The starting design was a 66-residue minibinder with three helices, set against an N-acetylmuramoyl-L-alanine amidase from Lactobacillaceae, an enzyme that cleaves bacterial cell-wall peptidoglycan.

Target sequence: MANPTFSKLITSLNPKKMNASSRNGIKIDRIVIHHNAMTDADKAMNIWIAGGPANTSAHYEVTPTEIIGCVGEQYAAWHAGGIGQADPPKMANPNQRSIGIENVNSTGAPEWLVDPRTVQNCARLVADICTRYQIPLDRQHILAHREVTNTACPGGLDVDEVVRLARIGFKNKKADNHE

Starting design: QTREEEFEEDLEEFRSSVIQYGKKIGIDFSGLSEEELYSAIEKLYDKFPNNPDVVKLFSFALRLFQ

Predicted structure:
Amino acid sequence: MANPTFSKLITSLNPKKMNASSRNGIKIDRIVIHHNAMTDADKAMNIWIAGGPANTSAHYEVTPTEIIGCVGEQYAAWHAGGIGQADPPKMANPNQRSIGIENVNSTGAPEWLVDPRTVQNCARLVADICTRYQIPLDRQHILAHREVTNTACPGGLDVDEVVRLARIGFKNKKADNHE
Amino acid sequence: QTREEEFEEDLEEFRSSVIQYGKKIGIDFSGLSEEELYSAIEKLYDKFPNNPDVVKLFSFALRLFQ
Repeated sequence: MANPTFSKLITSLNPKKMNASSRNGIKIDRIVIHHNAMTDADKAMNIWIAGGPANTSAHYEVTPTEIIGCVGEQYAAWHAGGIGQADPPKMANPNQRSIGIENVNSTGAPEWLVDPRTVQNCARLVADICTRYQIPLDRQHILAHREVTNTACPGGLDVDEVVRLARIGFKNKKADNHE
Repeated sequence: QTREEEFEEDLEEFRSSVIQYGKKIGIDFSGLSEEELYSAIEKLYDKFPNNPDVVKLFSFALRLFQ
């Protein structure tokens, strides 16, 4: 693999090789927001190791204190449906066109809550990705997993709140650049 | 067919699959909520990560909940 591309916001890289494939020349124009459905981020990332049981992976794992690079942005992670899914996705080329962000839960079922610090880190990452790929920062482009496939993901994580917080961070970044 | 109806059908298929596997191994999984079924399969995967039936059920669970 060539050097993987990640946001400069990452706090670390997961060194394990994860499930990934070519984007087939498809432009990155979406972000899909997930929760782990687990309260243990390392356990969640271990599922994504290449050859793992579920044929899944993501680009980022986000915790209250970390933004962890997993699959490089130049590659498709296996997070939003398509090949290997029972139900077809509700948008074309879901893995090839998107960046998948996974957020560790602070509680289990049935609430599947996500710590506010994790939500803030997710929002910072979303704003950075939208800037770098020129993705409109709105709910047509920043999607909950359940909007793409038939899933309960991302549980108790409020994607409208992620976008709201990301817009605040985006405005602050633009103001800094004018100064 | 609506997306909610499709999801509910998938949940019923998952429930039936877990209950059927439970009968095979002598465990009654009937009467559990969808979230309790997920937790049960996650625990089975923790103990038997190389069992093909368990792996298939856990993969199904992840598709529905992750």

On the binder's first helix, R3, E6 and F7 met the target loop around N150. On the second, Y38 lay against the target's A37 and W112, while E42 and D46 formed salt bridges with its K43. The third helix ran past the target's P53 and I47 and brought the binder's C-terminus up to target residues H35, H145 and A152.

Nothing here was measured: the structures and the effects on binding are a prediction model's guesses, presumably reasonable ones. Each trial mutated the best design so far, called the parent.

## Trial 1: E6->K and E42->F

Two acidic residues were replaced. E6 on the first helix had hydrogen-bonded to the target's N150, and E42 on the second had formed a salt bridge with its K43. Predicted affinity fell sharply, and the variant could not be placed reliably on the target. Losing both polar contacts was a plausible cause, though their shares could not be separated.

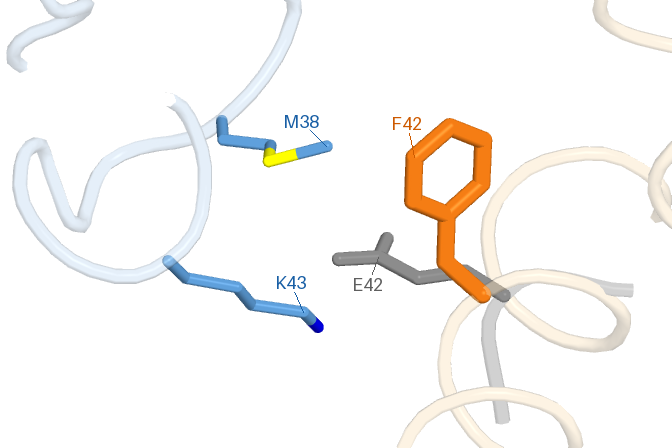
E42->F laid onto the parent's pose near target M38 and K43, with the old side chain gray, the new one orange and target residues blue. Only one of the repeated predictions is pictured each time, with dashes for its possible hydrogen bonds; some don't hold up in repeat predictions, and the text doesn't count them.

## Trial 2: E6->Y and F7->T

Both mutations lay on the first helix, where E6 bonded to the target's N150 and F7 rested across its N150, T151 and A152. The pair was predicted to diminish binding greatly. No dependable bound structure emerged. Threonine is small and favors helices poorly, so it probably could not cover the loop as the phenyl ring had, and the tyrosine may have added to the cost.

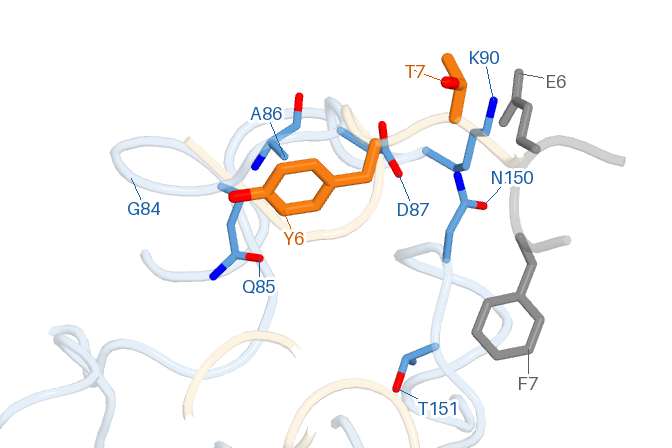
E6->Y and F7->T on the parent's pose, with target D87, K90, N150 and T151.

## Trial 3: Y38->N and E42->R

On the second helix, Y38 had touched the target's W112 and A37, hydrogen-bonding to the latter's backbone, while E42 paired with its K43. This variant underperformed badly in silico, and its position on the target was uncertain. Asparagine offers little of a ring's packing surface, and arginine would put a positive charge beside a lysine; either could account for the drop.

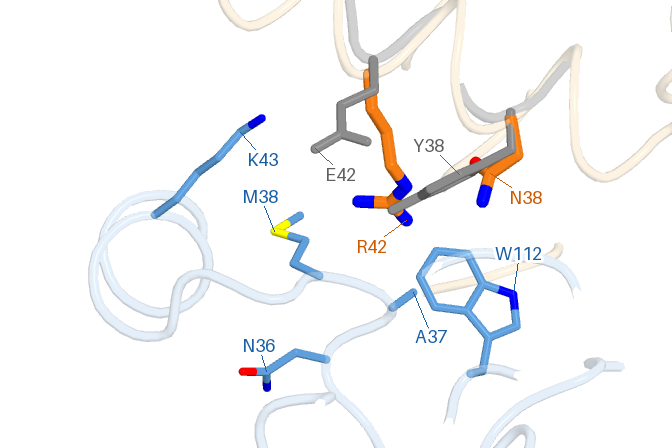
Y38->N and E42->R on the parent's pose, with target A37, K43 and W112.

## Trial 4: F58->L and S59->P

These neighbors sat on the third helix, F58 against the target's I47 and S59 bonded to the backbone of its P53. Changing them was predicted to be very harmful, and left no trustworthy binding mode. Proline lacks the backbone NH that a helix needs and may have distorted this one, although the smaller leucine could also have contributed.

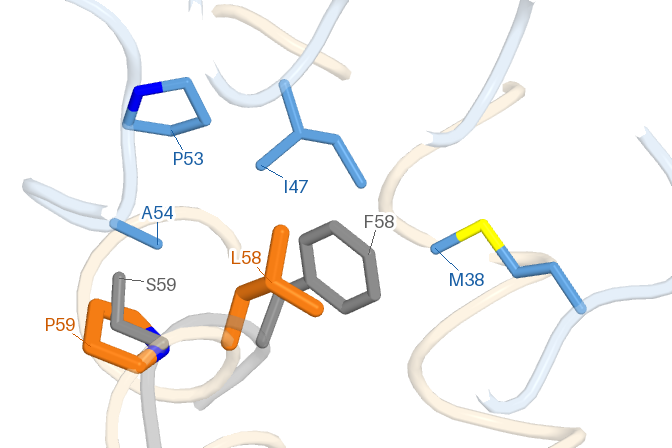
F58->L and S59->P on the parent's pose, with target M38, I47, P53 and A54.

## Trial 5: R3->F and Q66->A

R3 had hydrogen-bonded to the target's T149 backbone and N150, while lying against the like-charged K90 of the target. The terminal Q66 had contacted the target's N36 and bonded through its own backbone to target H145. Predicted affinity rose greatly, and the variant became the parent.

F3 rested on the target's K90 and N150, and A66 only grazed a site lined by target H34, H35, E102 and H145. A smaller last residue may have let the terminus settle more comfortably, and phenylalanine removed a possible charge repulsion. This trial alone could credit neither mutation.

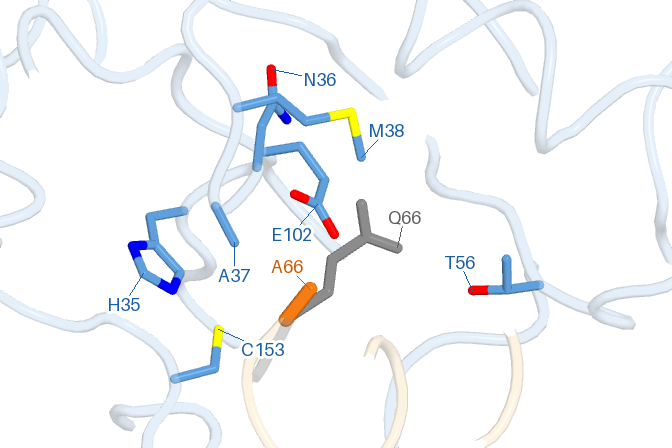
Q66->A among target H35, N36, A37, E102 and C153.

## Trial 6: L11->K and S59->L

L11 on the first helix had no lasting contact with the target, and S59 now sat against the target's A54. The mutations were predicted to boost binding, and both were carried forward.

K11 also stayed clear of the interface, whereas L59 reached both P53 and A54 of the target. Leucine plausibly suited this nonpolar patch, though an indirect benefit from the lysine was not excluded. Nearby, binder Y45 took over from E42 in packing against target K43, and binder F58 left target I47.

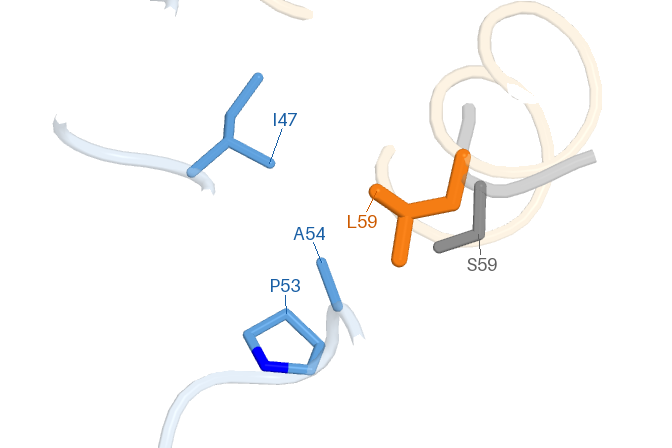
S59->L beside target I47, P53 and A54.

## Trial 7: E42->Y and Y45->F

Both second-helix residues had engaged the target's K43, E42 by charge and Y45 by packing. In silico, the variant underperformed the parent by a wide margin. Y42 found no stable partner, and F45 lay on the target's I47 and P53 instead. Binder E35 and F65 also came away from target W112, suggesting that a weaker hold on the lysine had shifted the wider interface.

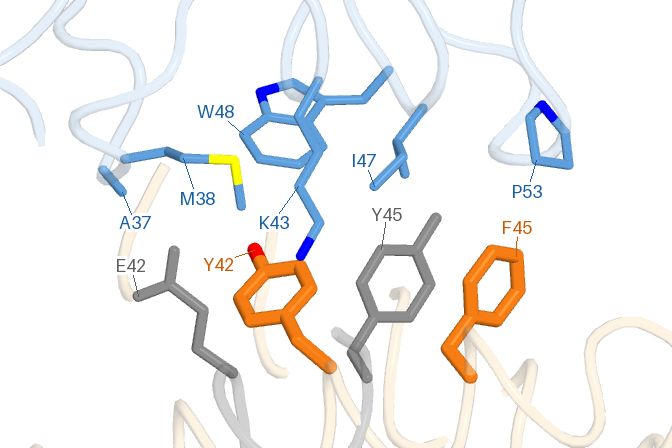
E42->Y and Y45->F with target M38, K43, I47 and P53.

## Trial 8: F7->K and R63->F

In the parent, F7 covered the target's N150 and T151, and R63 on the third helix formed a salt bridge with its D87. Predicted affinity fell steeply, with no reliable placement of the binder. The likely trouble was a reversal of chemistry at both sites: a charge where a ring had packed, and a ring where a charge had paired.

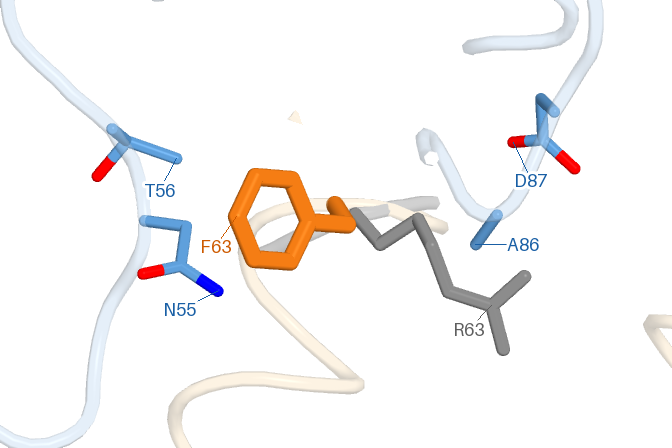
R63->F on the parent's pose, near target N55, T56, A86 and D87.

## Trial 9: F3->Q and Y38->V

F3 had leaned on the target's K90 and N150, and Y38 on its A37 and W112. Replacing the two rings was predicted to be strongly harmful. The resulting complex was too uncertain to read for contacts. Short, branched valine probably could not span the space the tyrosine had filled, while the glutamine's part remained unknown.

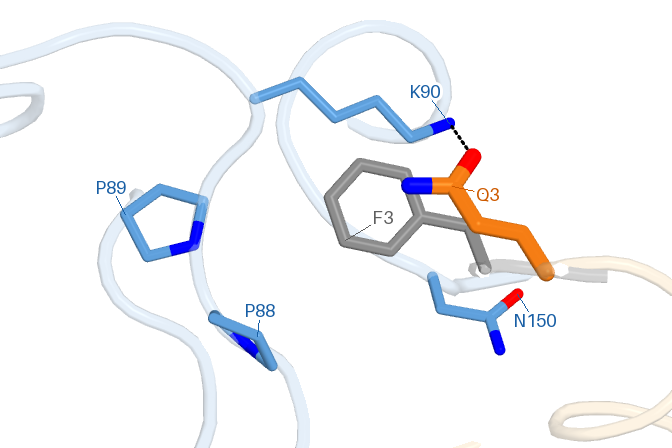
F3->Q near target P88, P89, K90 and N150.

## Trial 10: F3->W and D46->W

Tryptophan replaced both F3, which touched the target's K90 and N150, and D46, a salt-bridge partner of its K43. The combination was predicted to diminish binding. W3 kept the same partners, and W46 lay against the target's K43 and I47. However, binder E42 lost its salt bridge too, and Y45 its packing on the lysine. The added nonpolar contact apparently did not repay the loss of charge pairing.

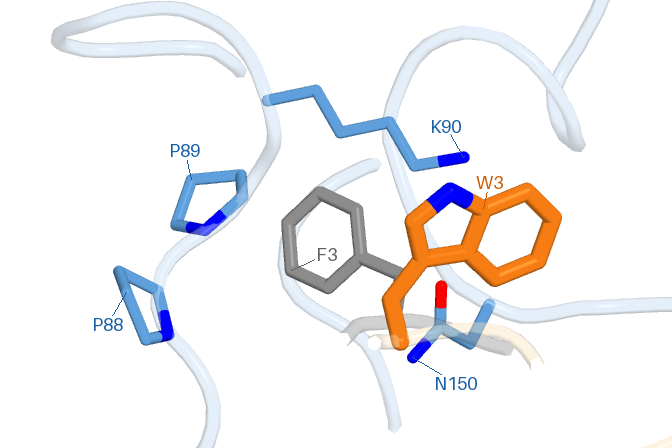
F3->W beside target P88, P89, K90 and N150.

## Trial 11: F58->Y and R63->V

On the third helix, F58 had rested on the target's M38, and R63 had paired with its D87. A large fall in predicted affinity followed, and no bound arrangement was convincing. Valine could not keep the salt bridge, and tyrosine may have pushed a hydroxyl into nonpolar surroundings. Either change might have been enough.

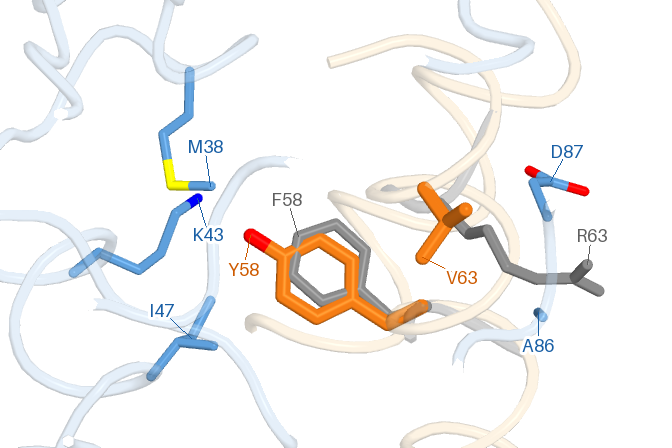
F58->Y and R63->V on the parent's pose, with target M38, I47 and D87.

## Trial 12: F7->L and E42->D

These mutations preserved the chemical class of F7, which lay on the target's N150 and T151, and of E42, which paired with its K43. The variant heavily underperformed in silico. D42 kept the salt bridge, but L7 reached only target T151. Binder E35 also lost target W112, and binder F65 lost target A152. Side-chain reach therefore seemed to matter at one or both mutated positions.

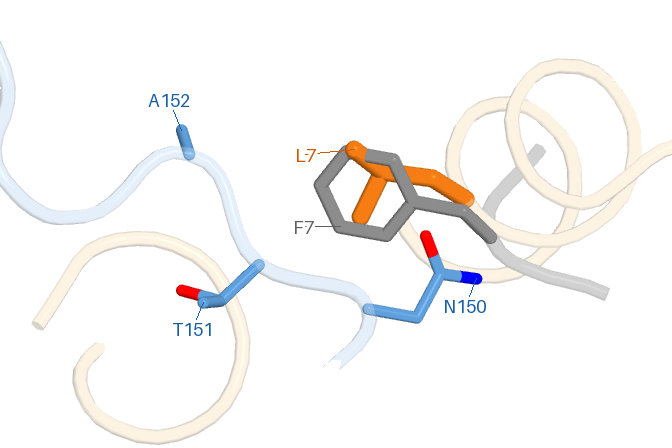
F7->L against target N150, T151 and A152.

## Trial 13: F3->R and Y38->F

F3, against the target's K90 and N150, reverted to arginine, and Y38, hydrogen-bonded to the backbone of target A37, lost its hydroxyl. The pair was predicted to be harmless but brought no clear gain, so the parent was retained.

R3 still touched target K90, and F38 stayed on target A37 and W112 without the hydrogen bond. Unless the two effects cancelled, the ring was what mattered at position 38. The tolerated reversion also hinted that Q66->A had supplied much of the gain in trial 5.

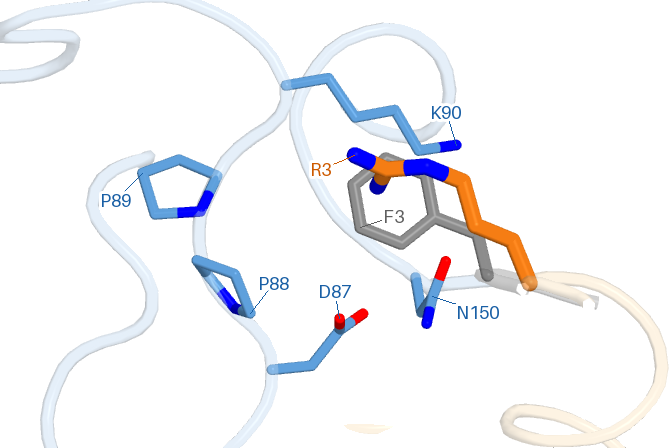
F3->R with target D87, K90 and N150.

## Trial 14: F3->Q and F65->I

F3 had contacted the target's K90 and N150. F65, at the end of the third helix, had touched the target's W112 and A152 while its backbone bonded to target H35. The mutations were predicted to diminish binding severely, and the binder had no well-defined position. Isoleucine may have fitted poorly where a flat ring had seated the helix end, though the glutamine could have shared the blame.

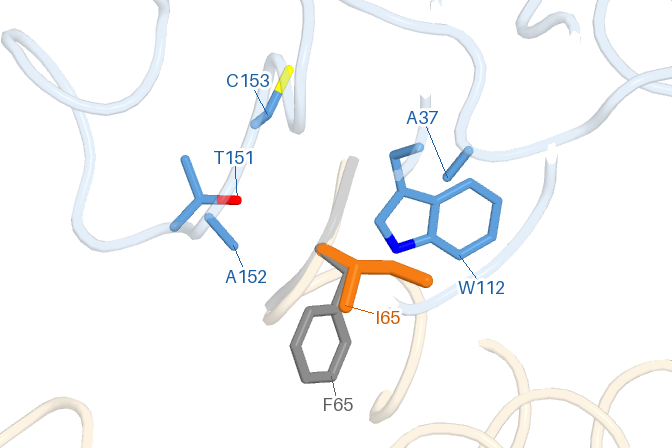
F65->I among target A37, W112, T151, A152 and C153.

## Trial 15: F58->K and L59->F

F58 had sat on the target's M38, with L59 next door on its P53 and A54. Predicted affinity fell far below the parent's, and no credible complex was obtained. Lysine presumably brought a charge into a nonpolar contact, and phenylalanine may have been too bulky for the leucine's place.

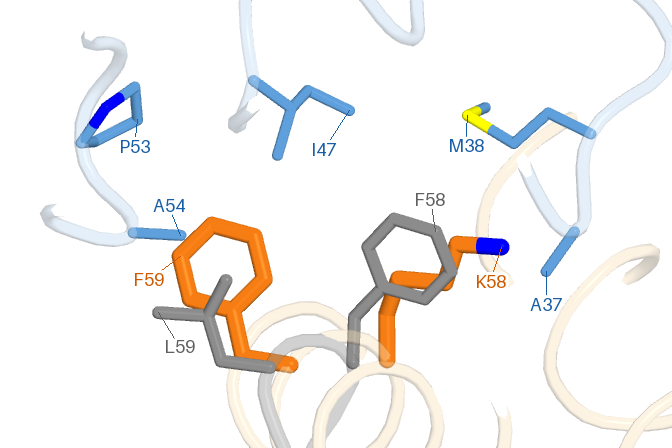
F58->K and L59->F with target M38, I47, P53 and A54.

## Trial 16: L59->M and F65->V

L59 had covered the target's P53 and A54, and F65 its W112 and A152. Together these mutations were predicted to be very harmful. M59 preserved the leucine's contacts, whereas V65 kept only the backbone bond to target H35. Binder L64 lost its bond to target T151, and binder L62 and A66 now touched target W48. This suggested that the helix end had slipped without its ring, although the valine was not tested alone.

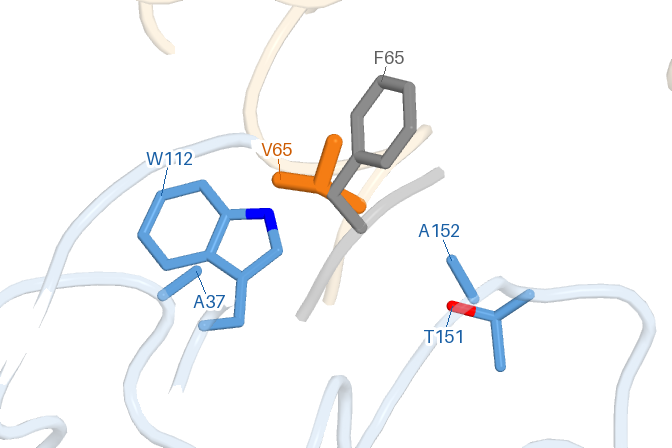
F65->V near target A37, W112, T151 and A152.

## Trial 17: L59->S and L64->Y

L59, on the target's P53 and A54, returned to serine. Tyrosine replaced L64, whose backbone had bonded to the target's T151 and A152. The design underperformed markedly in silico. S59 touched only target A54, Y64 kept only the bond to target T151, and binder F65 lost its packing on target A152. Reduced nonpolar cover and a disturbed helix end may both have contributed.

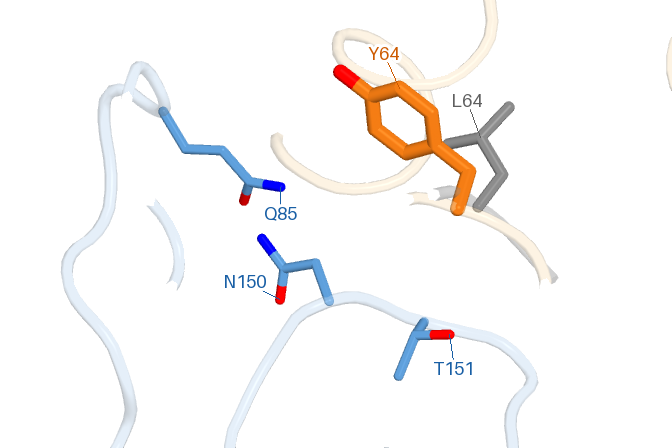
L64->Y beside target Q85, N150 and T151.

## Trial 18: F7->L and F65->I

Aliphatic residues replaced two rings that met the same target loop, F7 at its N150 and T151 and F65 at its A152. Predicted affinity fell sharply, leaving the binding mode unresolved. Each mutation had already appeared in an unfavorable pair, consistent with a preference for aromatic surfaces along this loop.

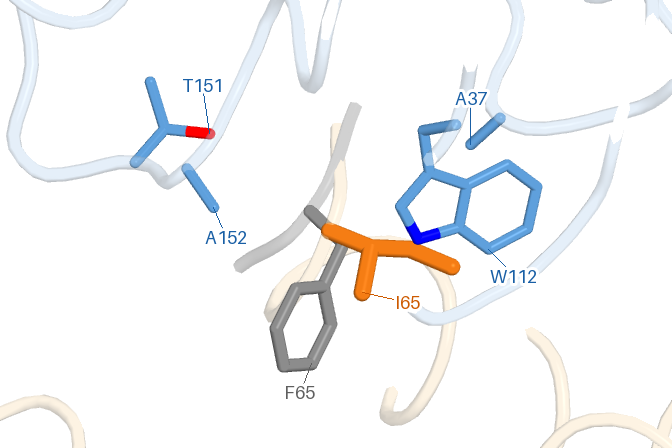
F65->I with target A37, W112, T151 and A152.

## The best design and what the target wants

The best design came from trial 6. It carried R3->F, L11->K, S59->L and Q66->A, far outperformed the start in silico, and had a confidently predicted interface.

Final design: QTFEEEFEEDKEEFRSSVIQYGKKIGIDFSGLSEEELYSAIEKLYDKFPNNPDVVKLFLFALRLFA

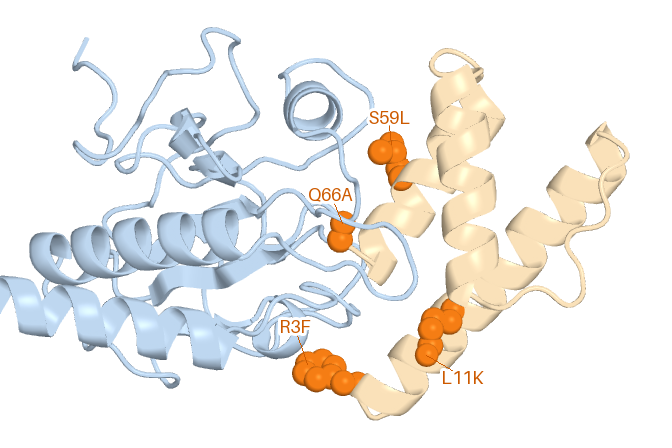
The whole final complex, with the target pale blue, the binder pale orange and the side chains that differ from the start as orange spheres.

Because mutations always came in pairs, the preferences of single positions remain inferences. The predictions favored aromatic rings at binder position 7 against target N150 and T151, at 38 against target A37 and W112, and at 65 against target W112 and A152. Tyrosine and phenylalanine both appeared to serve at 38, and position 3 appeared to accept arginine as well as phenylalanine. They also favored matched charges, with binder E42 and D46 around target K43 and binder R63 facing target D87.

Along the third helix, the favored design laid nonpolar F58, L59 and L62 over the target's M38, I47, P53 and A54. It ended in a small alanine, with the backbone of binder positions 64 to 66 bonded to the target's T151, A152, H35 and H145. The predictions argued against shrinking the rings at 7, 38 and 65, trading salt bridges for hydrophobic bulk, putting proline or charge into the third helix's nonpolar face, and enlarging the side chain at 64.